Student: Which surface of the target does the binder cover?

Tutor: The target is an ANTAR domain-containing protein from Mycobacterium. The binder, an antibody Fv, covers a partly hydrophobic helical surface, a short connecting loop and a neighbouring acidic stretch. Every structure and outcome here is computed, with nothing measured.

Student: Here is the target: MNCGEYSDARIFDVAKGVLIAKLGCSLDEALAELVRVAERHHVGVLALARALVYLASPALQHDRDDDAAQAAIAEFGELFSAHRHRVAGP

And here is the starting Fv: VH: EVQLVQSGAEVKKPGASVKVSCKASGYTFRIASIHWVRQAPGQGLEWIGGILPLFGRTFYRRKFQGRVTMTADTSTSTVYMELSSLRSEDTAVYYCARWGLVTPTLDYWGQGTLVTVSS VL: DVQVTQSPSSLSASVGDRVTITCRSSESVKNPGGIDRLSWYLHKPGKAPQLLIYEASNRASGVPDRFSGSGSGTDFTLTISSLQPEDFATYYCQQFKGTPYTFGQGTKVEIK

Folding the sequences together gives this model.
């Protein structure tokens, strides 16, 4: 199943949901965090949102090594860190 | 359709101020920064600075710091650039442009506003 | 500040010619992830600048295939493979490595 076919608007909403789940924040706080990170890294906010969704979903394959992917790893990667004893590997 | 529509041409005297507006439509206004670029007669493009409307966060090129103020009105989806203490070398066409929602560049531009500073 | 220099300052060409414009930055415009933060624009008097190329080589939506960008680090090229009447304009590169987001001085492409 390839989630890359979802619209930018749908992916943006999913990205906000990921942040709500991981950070325990409000919808407005999730929006603000995406915009703040995108501004800090000088990337498009929708590109960042898509990168976050790929980072959160190991089933999605994303080969692109673009600015948004690097920003998502830098700012959000710790939220998805795996320990050696976890069953699900990357 | 993404559009940036700017206010009309201005004629000012040295020492005055000018305020140019840029009304955005066709996207979620508050989540992308709006940048200002000018072109003086016979010269190239010059980046002035920008504003991120969600936070009101501004960033100005050093040579304009102290003379430029950018503001955003989310209720009207409009950004303003005010340039004070005008000099003849501030005569230029002033453009607003949007930071891309996907692409990390200035993707959509306003039509430009001619500001003429003369005695 | 990152300085950006274009070459040539102007050129004369005929419809159908291949045109090459270069852009050189004073330091690498790569971000830490290796992506070149350089864009190309077309600008005609009385009109808004138009984005052609972003990240050195990616064509913006709706831009014809005759426009291509290449290069990396500090040296970049815009190529127009077969010049059309609507391509007579001034071309600018702009770096987005860091503020101020500086432009090259422009290359004016004129009818021979």
């Amino acid at each position: 199943m390839n989630c890359g076919e979802y619209s930018d608007a749908r992916i943006f909403d999913v990205a906000k949901g990921v942040l709500i789940a991981k950070l325990g924040c409000s919808l407005d706080e999730a929006l603000a965090e995406l915009v703040r990170v995108a501004e800090r890294h000088h990337v498009g906010v929708l590109a960042l949102a898509r990168a976050l969704v790929y980072l959160a979903s190991p089933a999605l394959q994303h080969d692109r090594d673009d600015d948004a992917a690097q920003a998502a790893i830098a700012e959000f990667g710790e939220l998805f860190s795996a320990h050696r004893h976890r069953v699900a590997g990357p | 359709e993404v559009q940036l529509v700017q206010s009309g041409a201005e004629v000012k005297k040295p020492g005055a101020s000018v305020k140019v507006s840029c009304k955005a439509s066709g996207y979620t206004f508050r989540i992308a920064s709006i940048h200002w670029v000018r072109q003086a007669p016979g010269q190239g493009l010059e980046w002035i600075g920008g504003i991120l409307p969600l936070f009101g966060r501004t960033f100005y090129r050093r040579k304009f710091q102290g003379r430029v103020t950018m503001t955003a009105d989310t209720s009207t989806s409009t950004v303003y650039m005010e340039l004070s203490s005008l000099r003849s070398e501030d005569t230029a066409v002033y453009y607003c442009a949007r930071w891309g929602l996907v692409t990390p560049t200035l993707d959509y531009w306003g039509q430009g506003t001619l500001v003429t500073v003369s005695s | 500040d990152v300085q950006v220099t274009q070459s040539p300052s102007s050129l004369s060409a005929s419809v159908g010619d291949r045109v090459t414009i270069t852009c050189r930055s004073s330091e690498s415009v790569k971000n830490p992830g290796g992506i070149d933060r350089l864009s190309w624009y077309l600008h005609k008097p009385g009109k808004a600048p138009q984005l052609l190329i972003y990240e050195a080589s990616n064509r913006a939506s709706g831009v014809p295939d005759r426009f291509s960008g290449s290069g990396s680090g500090t040296d970049f090229t815009l190529t127009i493979s077969s010049l059309q009447p609507e391509d007579f304009a001034t071309y600018y590169c702009q770096q987005f490595k860091g503020t101020p987001y500086t432009f090259g001085q422009g290359t004016k492409v004129e009818i021979k």

Numbering is sequential along each chain, and only binder residues carry a VH or VL label. How does VL I35T alter recognition of the target?

Tutor: Predicted recognition improves. VL Ile35, in CDR-L1, rests against the target's Asp66. Threonine keeps that contact, and also touches Asp67 and hydrogen-bonds to it. A hydroxyl probably suits this acidic stretch better than pure hydrocarbon. This design becomes the template, the best so far, on which further changes are made.

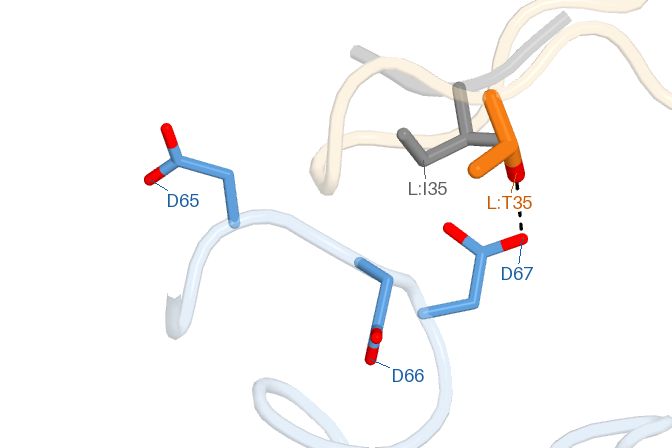
VL I35T beside Asp65, Asp66 and Asp67, with the old side chain gray, the new one orange and target residues blue. Throughout, dashed lines are the polar contacts of just the one model drawn; only those that persist from model to model count as bonds in the text.

Student: Does binding rise after VH W99E/VL T35V?

Tutor: No, predicted binding falls sharply, so the template stays. VH Trp99, in CDR-H3, lies against His42 and hydrogen-bonds to the Val43 backbone. Glutamate lacks its ring and hydrogen-bond donor, while valine lacks the hydroxyl that VL Thr35 offers Asp67. No reliable complex emerges, and either change could be responsible.

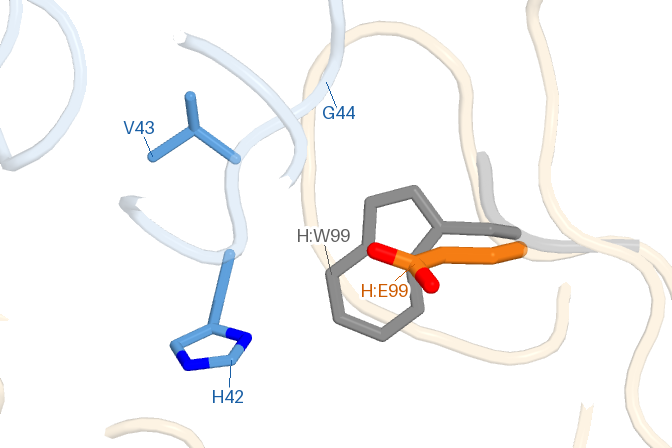
VH W99E laid onto the template's pose near target His42, Val43 and Gly44.

Student: After VL G33P, does the binder attach better?

Tutor: No, it is expected to attach about as before. VL Gly33, in CDR-L1, only grazes Asp65, Asp66, Asp67 and Gln70. Proline settles against Gln70, and VL Thr35 gains a backbone hydrogen bond to Asp67, but it and VL Asn31 lose their packing there. These shifts may cancel, and the template keeps glycine.

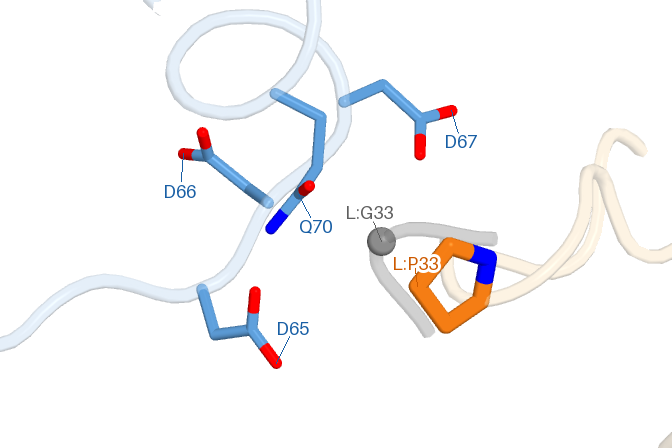
VL G33P with target Asp65, Asp66, Asp67 and Gln70.

Student: What does VH L54M/L101Y do to the interaction?

Tutor: It greatly loosens the modelled interaction, leaving no dependable pose. In the template, VH Leu54 of CDR-H2 meets Ala32 and Val35. VH Leu101 of CDR-H3 sits against Leu46 and hydrogen-bonds, backbone to backbone, with Val45 and Leu46. A bulky tyrosine might disrupt that close pairing, but its effect cannot be separated from methionine's.

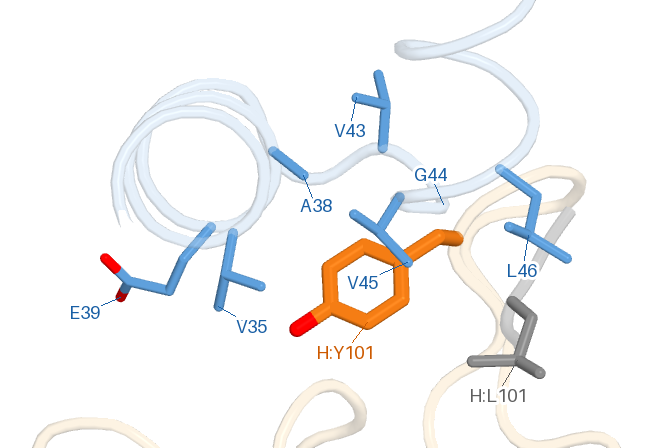
VH L101Y laid onto the template's pose near target Val35, Val45 and Leu46.

Student: How does VH T103S affect recognition?

Tutor: Computed recognition becomes much worse. VH Thr103, in CDR-H3, has no stable target contact, and serine merely brushes Gly44. Elsewhere, VH Trp99 loses its bond to Val43, and VL Thr35 its packing against Asp67. Threonine's methyl group may help shape the loop, though the contacts hardly explain so large a drop.

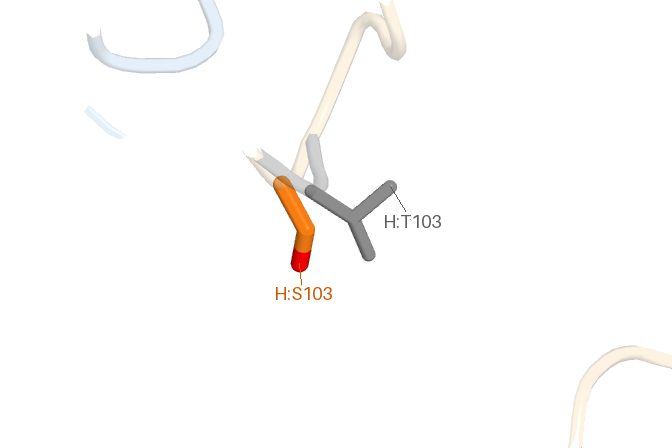
VH T103S, with no target residue close enough to be drawn.

Student: Tell me whether binding rises with VH W99E alone.

Tutor: No, it falls steeply in the prediction, and the binder has no convincing placement. This change is therefore damaging enough without VL T35V. The likely cause is the loss of the indole that covers His42 and bonds to Val43, with a negative charge put in its place.

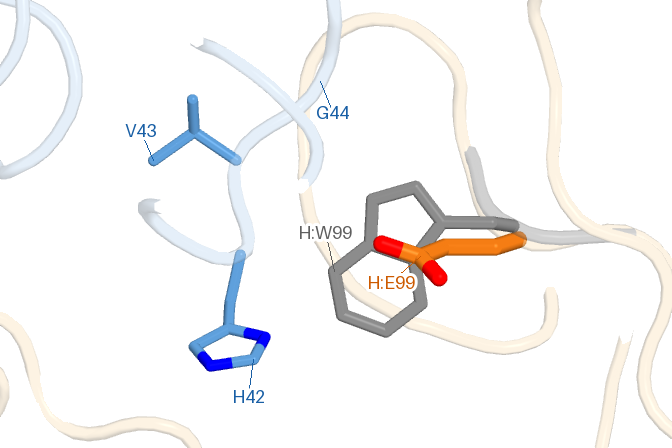
VH W99E superimposed on the template's pose beside target His42, Val43 and Gly44.

Student: Could you say whether the binder attaches better with VH V102H/P104V?

Tutor: It is predicted to attach far less well. In CDR-H3, VH Val102 leans on Leu46, while VH Pro104 skims His42 and Val43. Histidine may fit poorly, or losing proline may slacken the loop. With both changed and no trustworthy structure, the cause stays open.

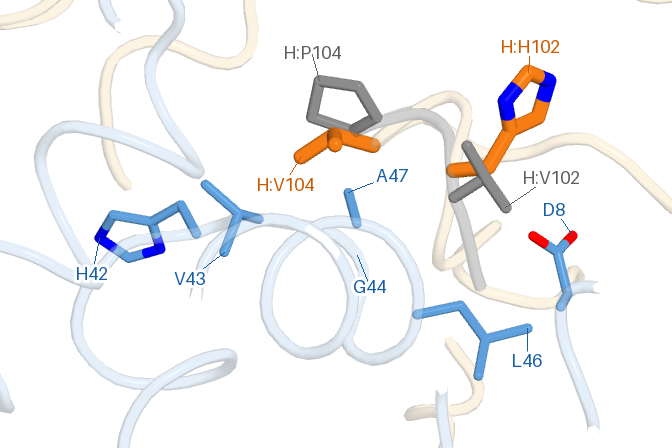
VH V102H/P104V laid onto the template's pose near target His42, Val43 and Leu46.

Student: Say what VL Y101Q does to the interaction.

Tutor: Nothing notable; the modelled interaction holds. VL Tyr101, in CDR-L3, hydrogen-bonds to His42, whereas glutamine finds no lasting partner. VH Trp99 also loses its bond to Val43, but VH Leu101 gains a backbone bond with Ala47, perhaps compensating. The template retains tyrosine.

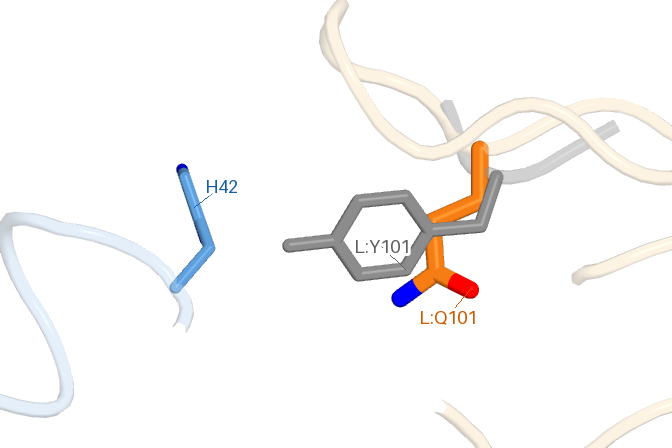
VL Y101Q beside target His42.

Student: How does recognition respond to VL G33D?

Tutor: Predicted recognition worsens severely, and no clear binding pose remains. The glycine lies at the edge of Asp65, Asp66 and Asp67, so another carboxylate would probably be repelled. Since proline is tolerated here, charge is a likelier explanation than a strict need for glycine.

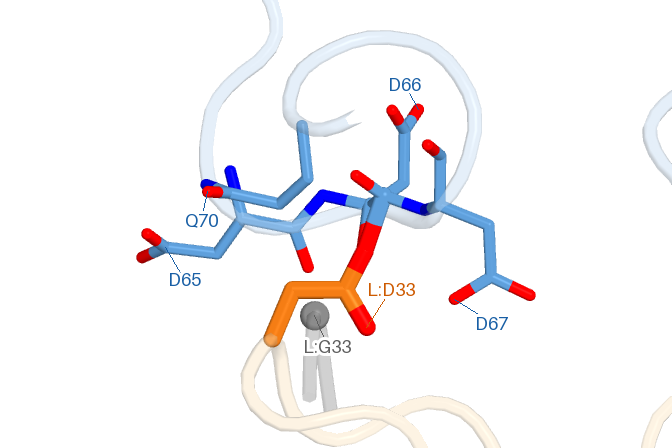
VL G33D with target Asp65, Asp66, Asp67 and Gln70.

Student: Does binding go up with VH L52F/VL G33Y?

Tutor: No, computed binding falls. VH Leu52, in CDR-H2, touches Val35 and Glu39, but phenylalanine keeps only Glu39. VL Tyr33 hydrogen-bonds to His41 and lies against Asp67 and Gln70, and VH Leu101 gains a backbone bond with Ala47. However, VH Leu54 loses Ala32, VH Val102 loses Leu46, and VH Trp99 loses its bond to Val43. Either new ring might nudge the binder out of its fit.

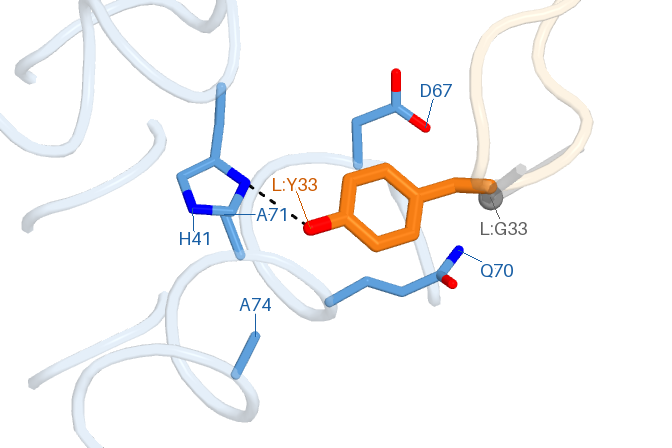
VL G33Y near target His41, Asp67 and Gln70, with the old binder laid onto the new pose.

Student: Is attachment better after VH I31Q?

Tutor: No, it is expected to be much weaker, with no reliable pose. VH Ile31, in CDR-H1, nestles among Phe12, Val35 and Val45. Glutamine's polar amide is presumably a poor match for that hydrophobic patch, where it would shed water with little to bond to.

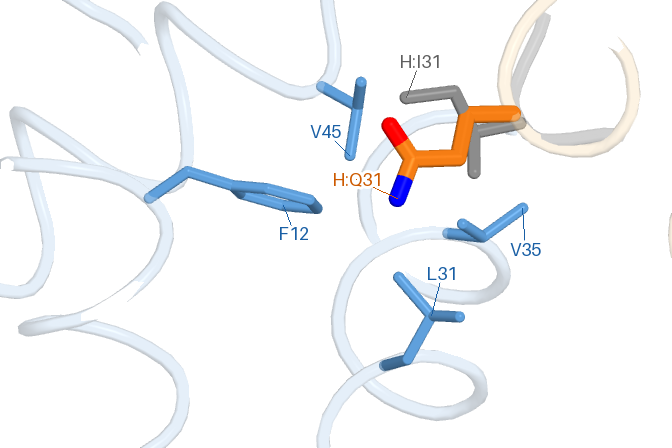
VH I31Q laid onto the template's pose among target Phe12, Leu31, Val35 and Val45.

Student: What happens to the interaction with VH R30S?

Tutor: The predicted interaction holds about level. VH Arg30, in CDR-H1, only just reaches Asp28 and Leu31, and serine makes no consistent contact. There seems to be little to lose here, and the template is unchanged.

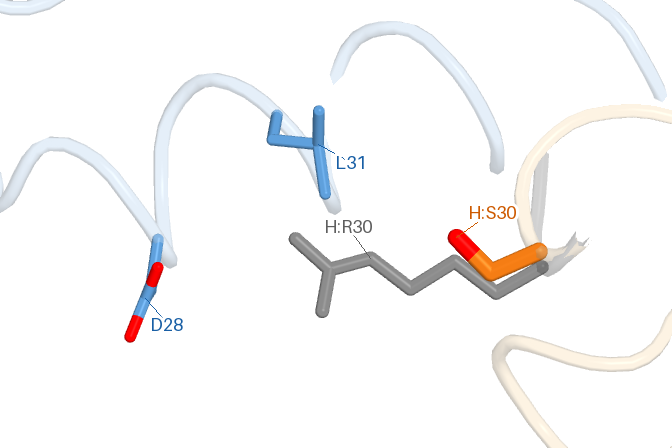
VH R30S with target Asp28 and Leu31.

Student: How does VH W99E/VL G33F alter recognition?

Tutor: Modelled recognition is far worse, and no credible complex forms. The tryptophan that engages His42 and Val43 is gone again, which alone suffices for such a drop. We therefore learn little about placing phenylalanine beside the acidic stretch.

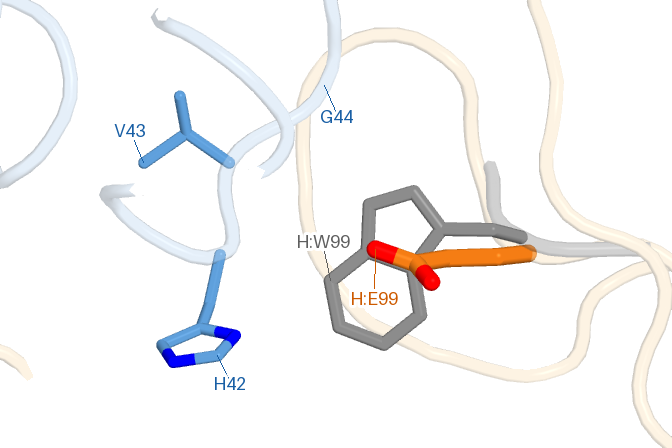
VH W99E overlaid on the template's pose with target His42, Val43 and Gly44.

Student: Does binding rise after VH G56D/T103I?

Tutor: Yes, predicted binding rises, and both changes enter the template. Neither VH position 56, in CDR-H2, nor VH position 103 holds a steady target contact before or after, so contacts do not explain the gain. Isoleucine is beta-branched like threonine and unlike serine, which might support CDR-H3, but neither change can be credited alone.

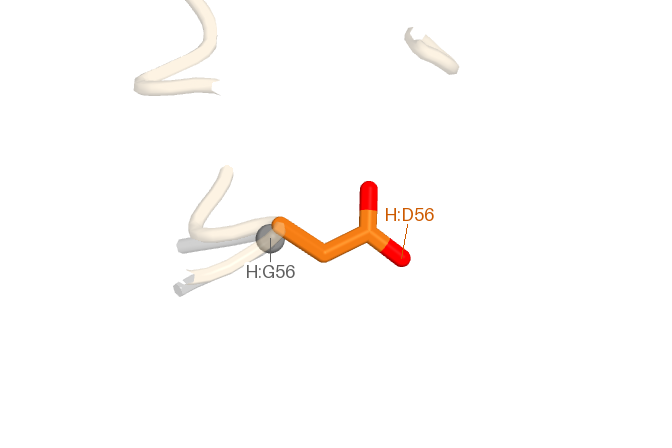
VH G56D, with no target residue near enough to be drawn.

Student: With VH I31V, does the binder attach better than before?

Tutor: No, it attaches less well in the prediction. Valine keeps Val35 and Val45 and picks up the target's Leu31, while VH Pro104 settles against Val43, but the Phe12 contact disappears. Together with the glutamine result, this suggests that the position needs both hydrophobicity and isoleucine's reach.

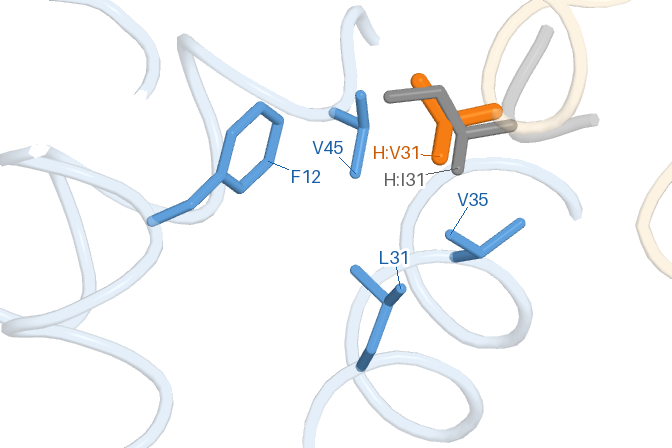
VH I31V among target Phe12, Leu31, Val35 and Val45.

Student: Say what VL T99Y does to the interaction.

Tutor: It tightens the computed interaction and joins the template. VL Thr99, in CDR-L3, has no regular partner on the target, whereas tyrosine lies against His42 and hydrogen-bonds to Glu39. Its length probably lets it span a gap. VH Trp99 also gains packing against Val43, and VH Phe59 replaces VH Arg57 in packing against Glu39, though the arginine's salt bridge remains.

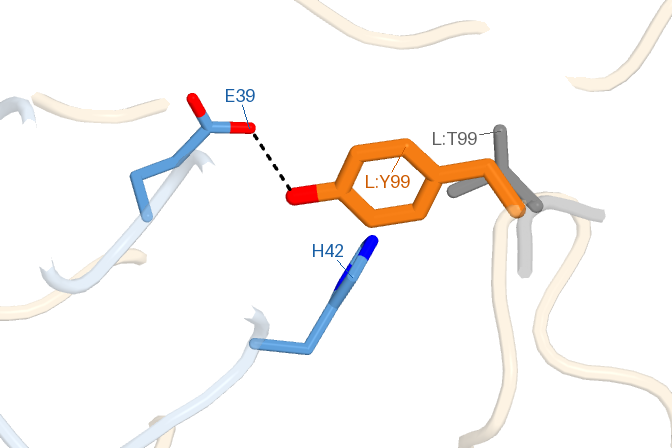
VL T99Y beside target Glu39 and His42.

Student: How does VH L101M affect recognition?

Tutor: Predicted recognition is essentially unchanged, so leucine stays. Methionine preserves the backbone bonds with Val45 and Leu46 and still rests on Leu46. A flexible hydrophobic side chain of similar size apparently serves equally well.

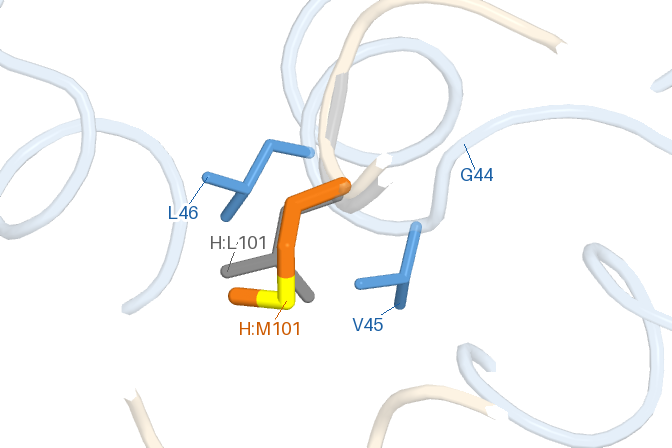
VH L101M with target Gly44, Val45 and Leu46.

Student: Does binding increase with VH V102T?

Tutor: No, modelled binding stays roughly flat, and valine is kept. Its packing against Leu46 gives way to threonine's glancing contacts with Asp8, Gly44, Leu46, Ala47 and Asp65. Their similar shapes may matter more than that particular contact.

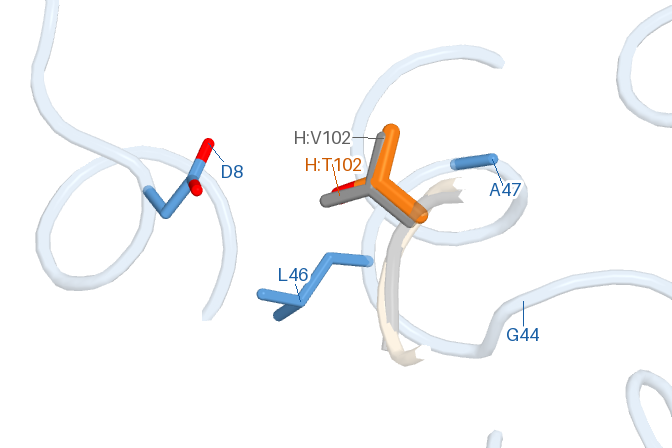
VH V102T with target Asp8, Gly44, Leu46 and Ala47.

Student: Which design is best overall?

Tutor: The one carrying VH G56D/T103I and VL I35T/T99Y. It is predicted to bind far better than the starting Fv, and its interface is modelled with confidence.

Its sequence is: VH: EVQLVQSGAEVKKPGASVKVSCKASGYTFRIASIHWVRQAPGQGLEWIGGILPLFDRTFYRRKFQGRVTMTADTSTSTVYMELSSLRSEDTAVYYCARWGLVIPTLDYWGQGTLVTVSS VL: DVQVTQSPSSLSASVGDRVTITCRSSESVKNPGGTDRLSWYLHKPGKAPQLLIYEASNRASGVPDRFSGSGSGTDFTLTISSLQPEDFATYYCQQFKGYPYTFGQGTKVEIK

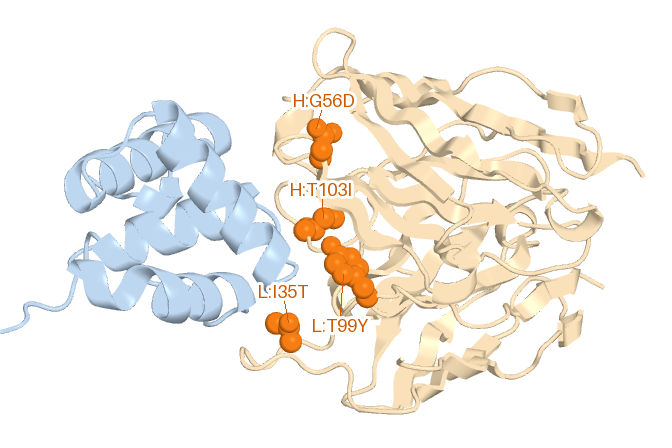
The whole final complex, with the target pale blue, the binder pale orange and side chains that differ from the start as orange spheres.

Student: What does this target want from a binder?

Tutor: On the helical surface, the predictions favor hydrophobic side chains: VH Ile31 reaching Phe12, Val35 and Val45, with VH Leu52, Leu54 and Phe55 gathered around Val35. Around Glu39, His42 and Val43, they favor aromatics that also donate hydrogen bonds, VH Trp99 and VL Tyr99, alongside the salt bridge from VH Arg57. Leucine or methionine at VH 101 maintains the backbone pairing with Val45 and Leu46. At Asp67, they favor the hydroxyl of VL Thr35, next to the positive charge of VL Arg37.

They disfavor acidic residues at VH 99 or VL 33, a polar or shorter residue at VH 31, and serine at VH 103. Larger aromatic replacements at VH 52, 101 and 102 are suspect, though each appears only with a second change. VH Asp56 and Ile103 are favored as a pair, so positions outside the direct contacts deserve attention too.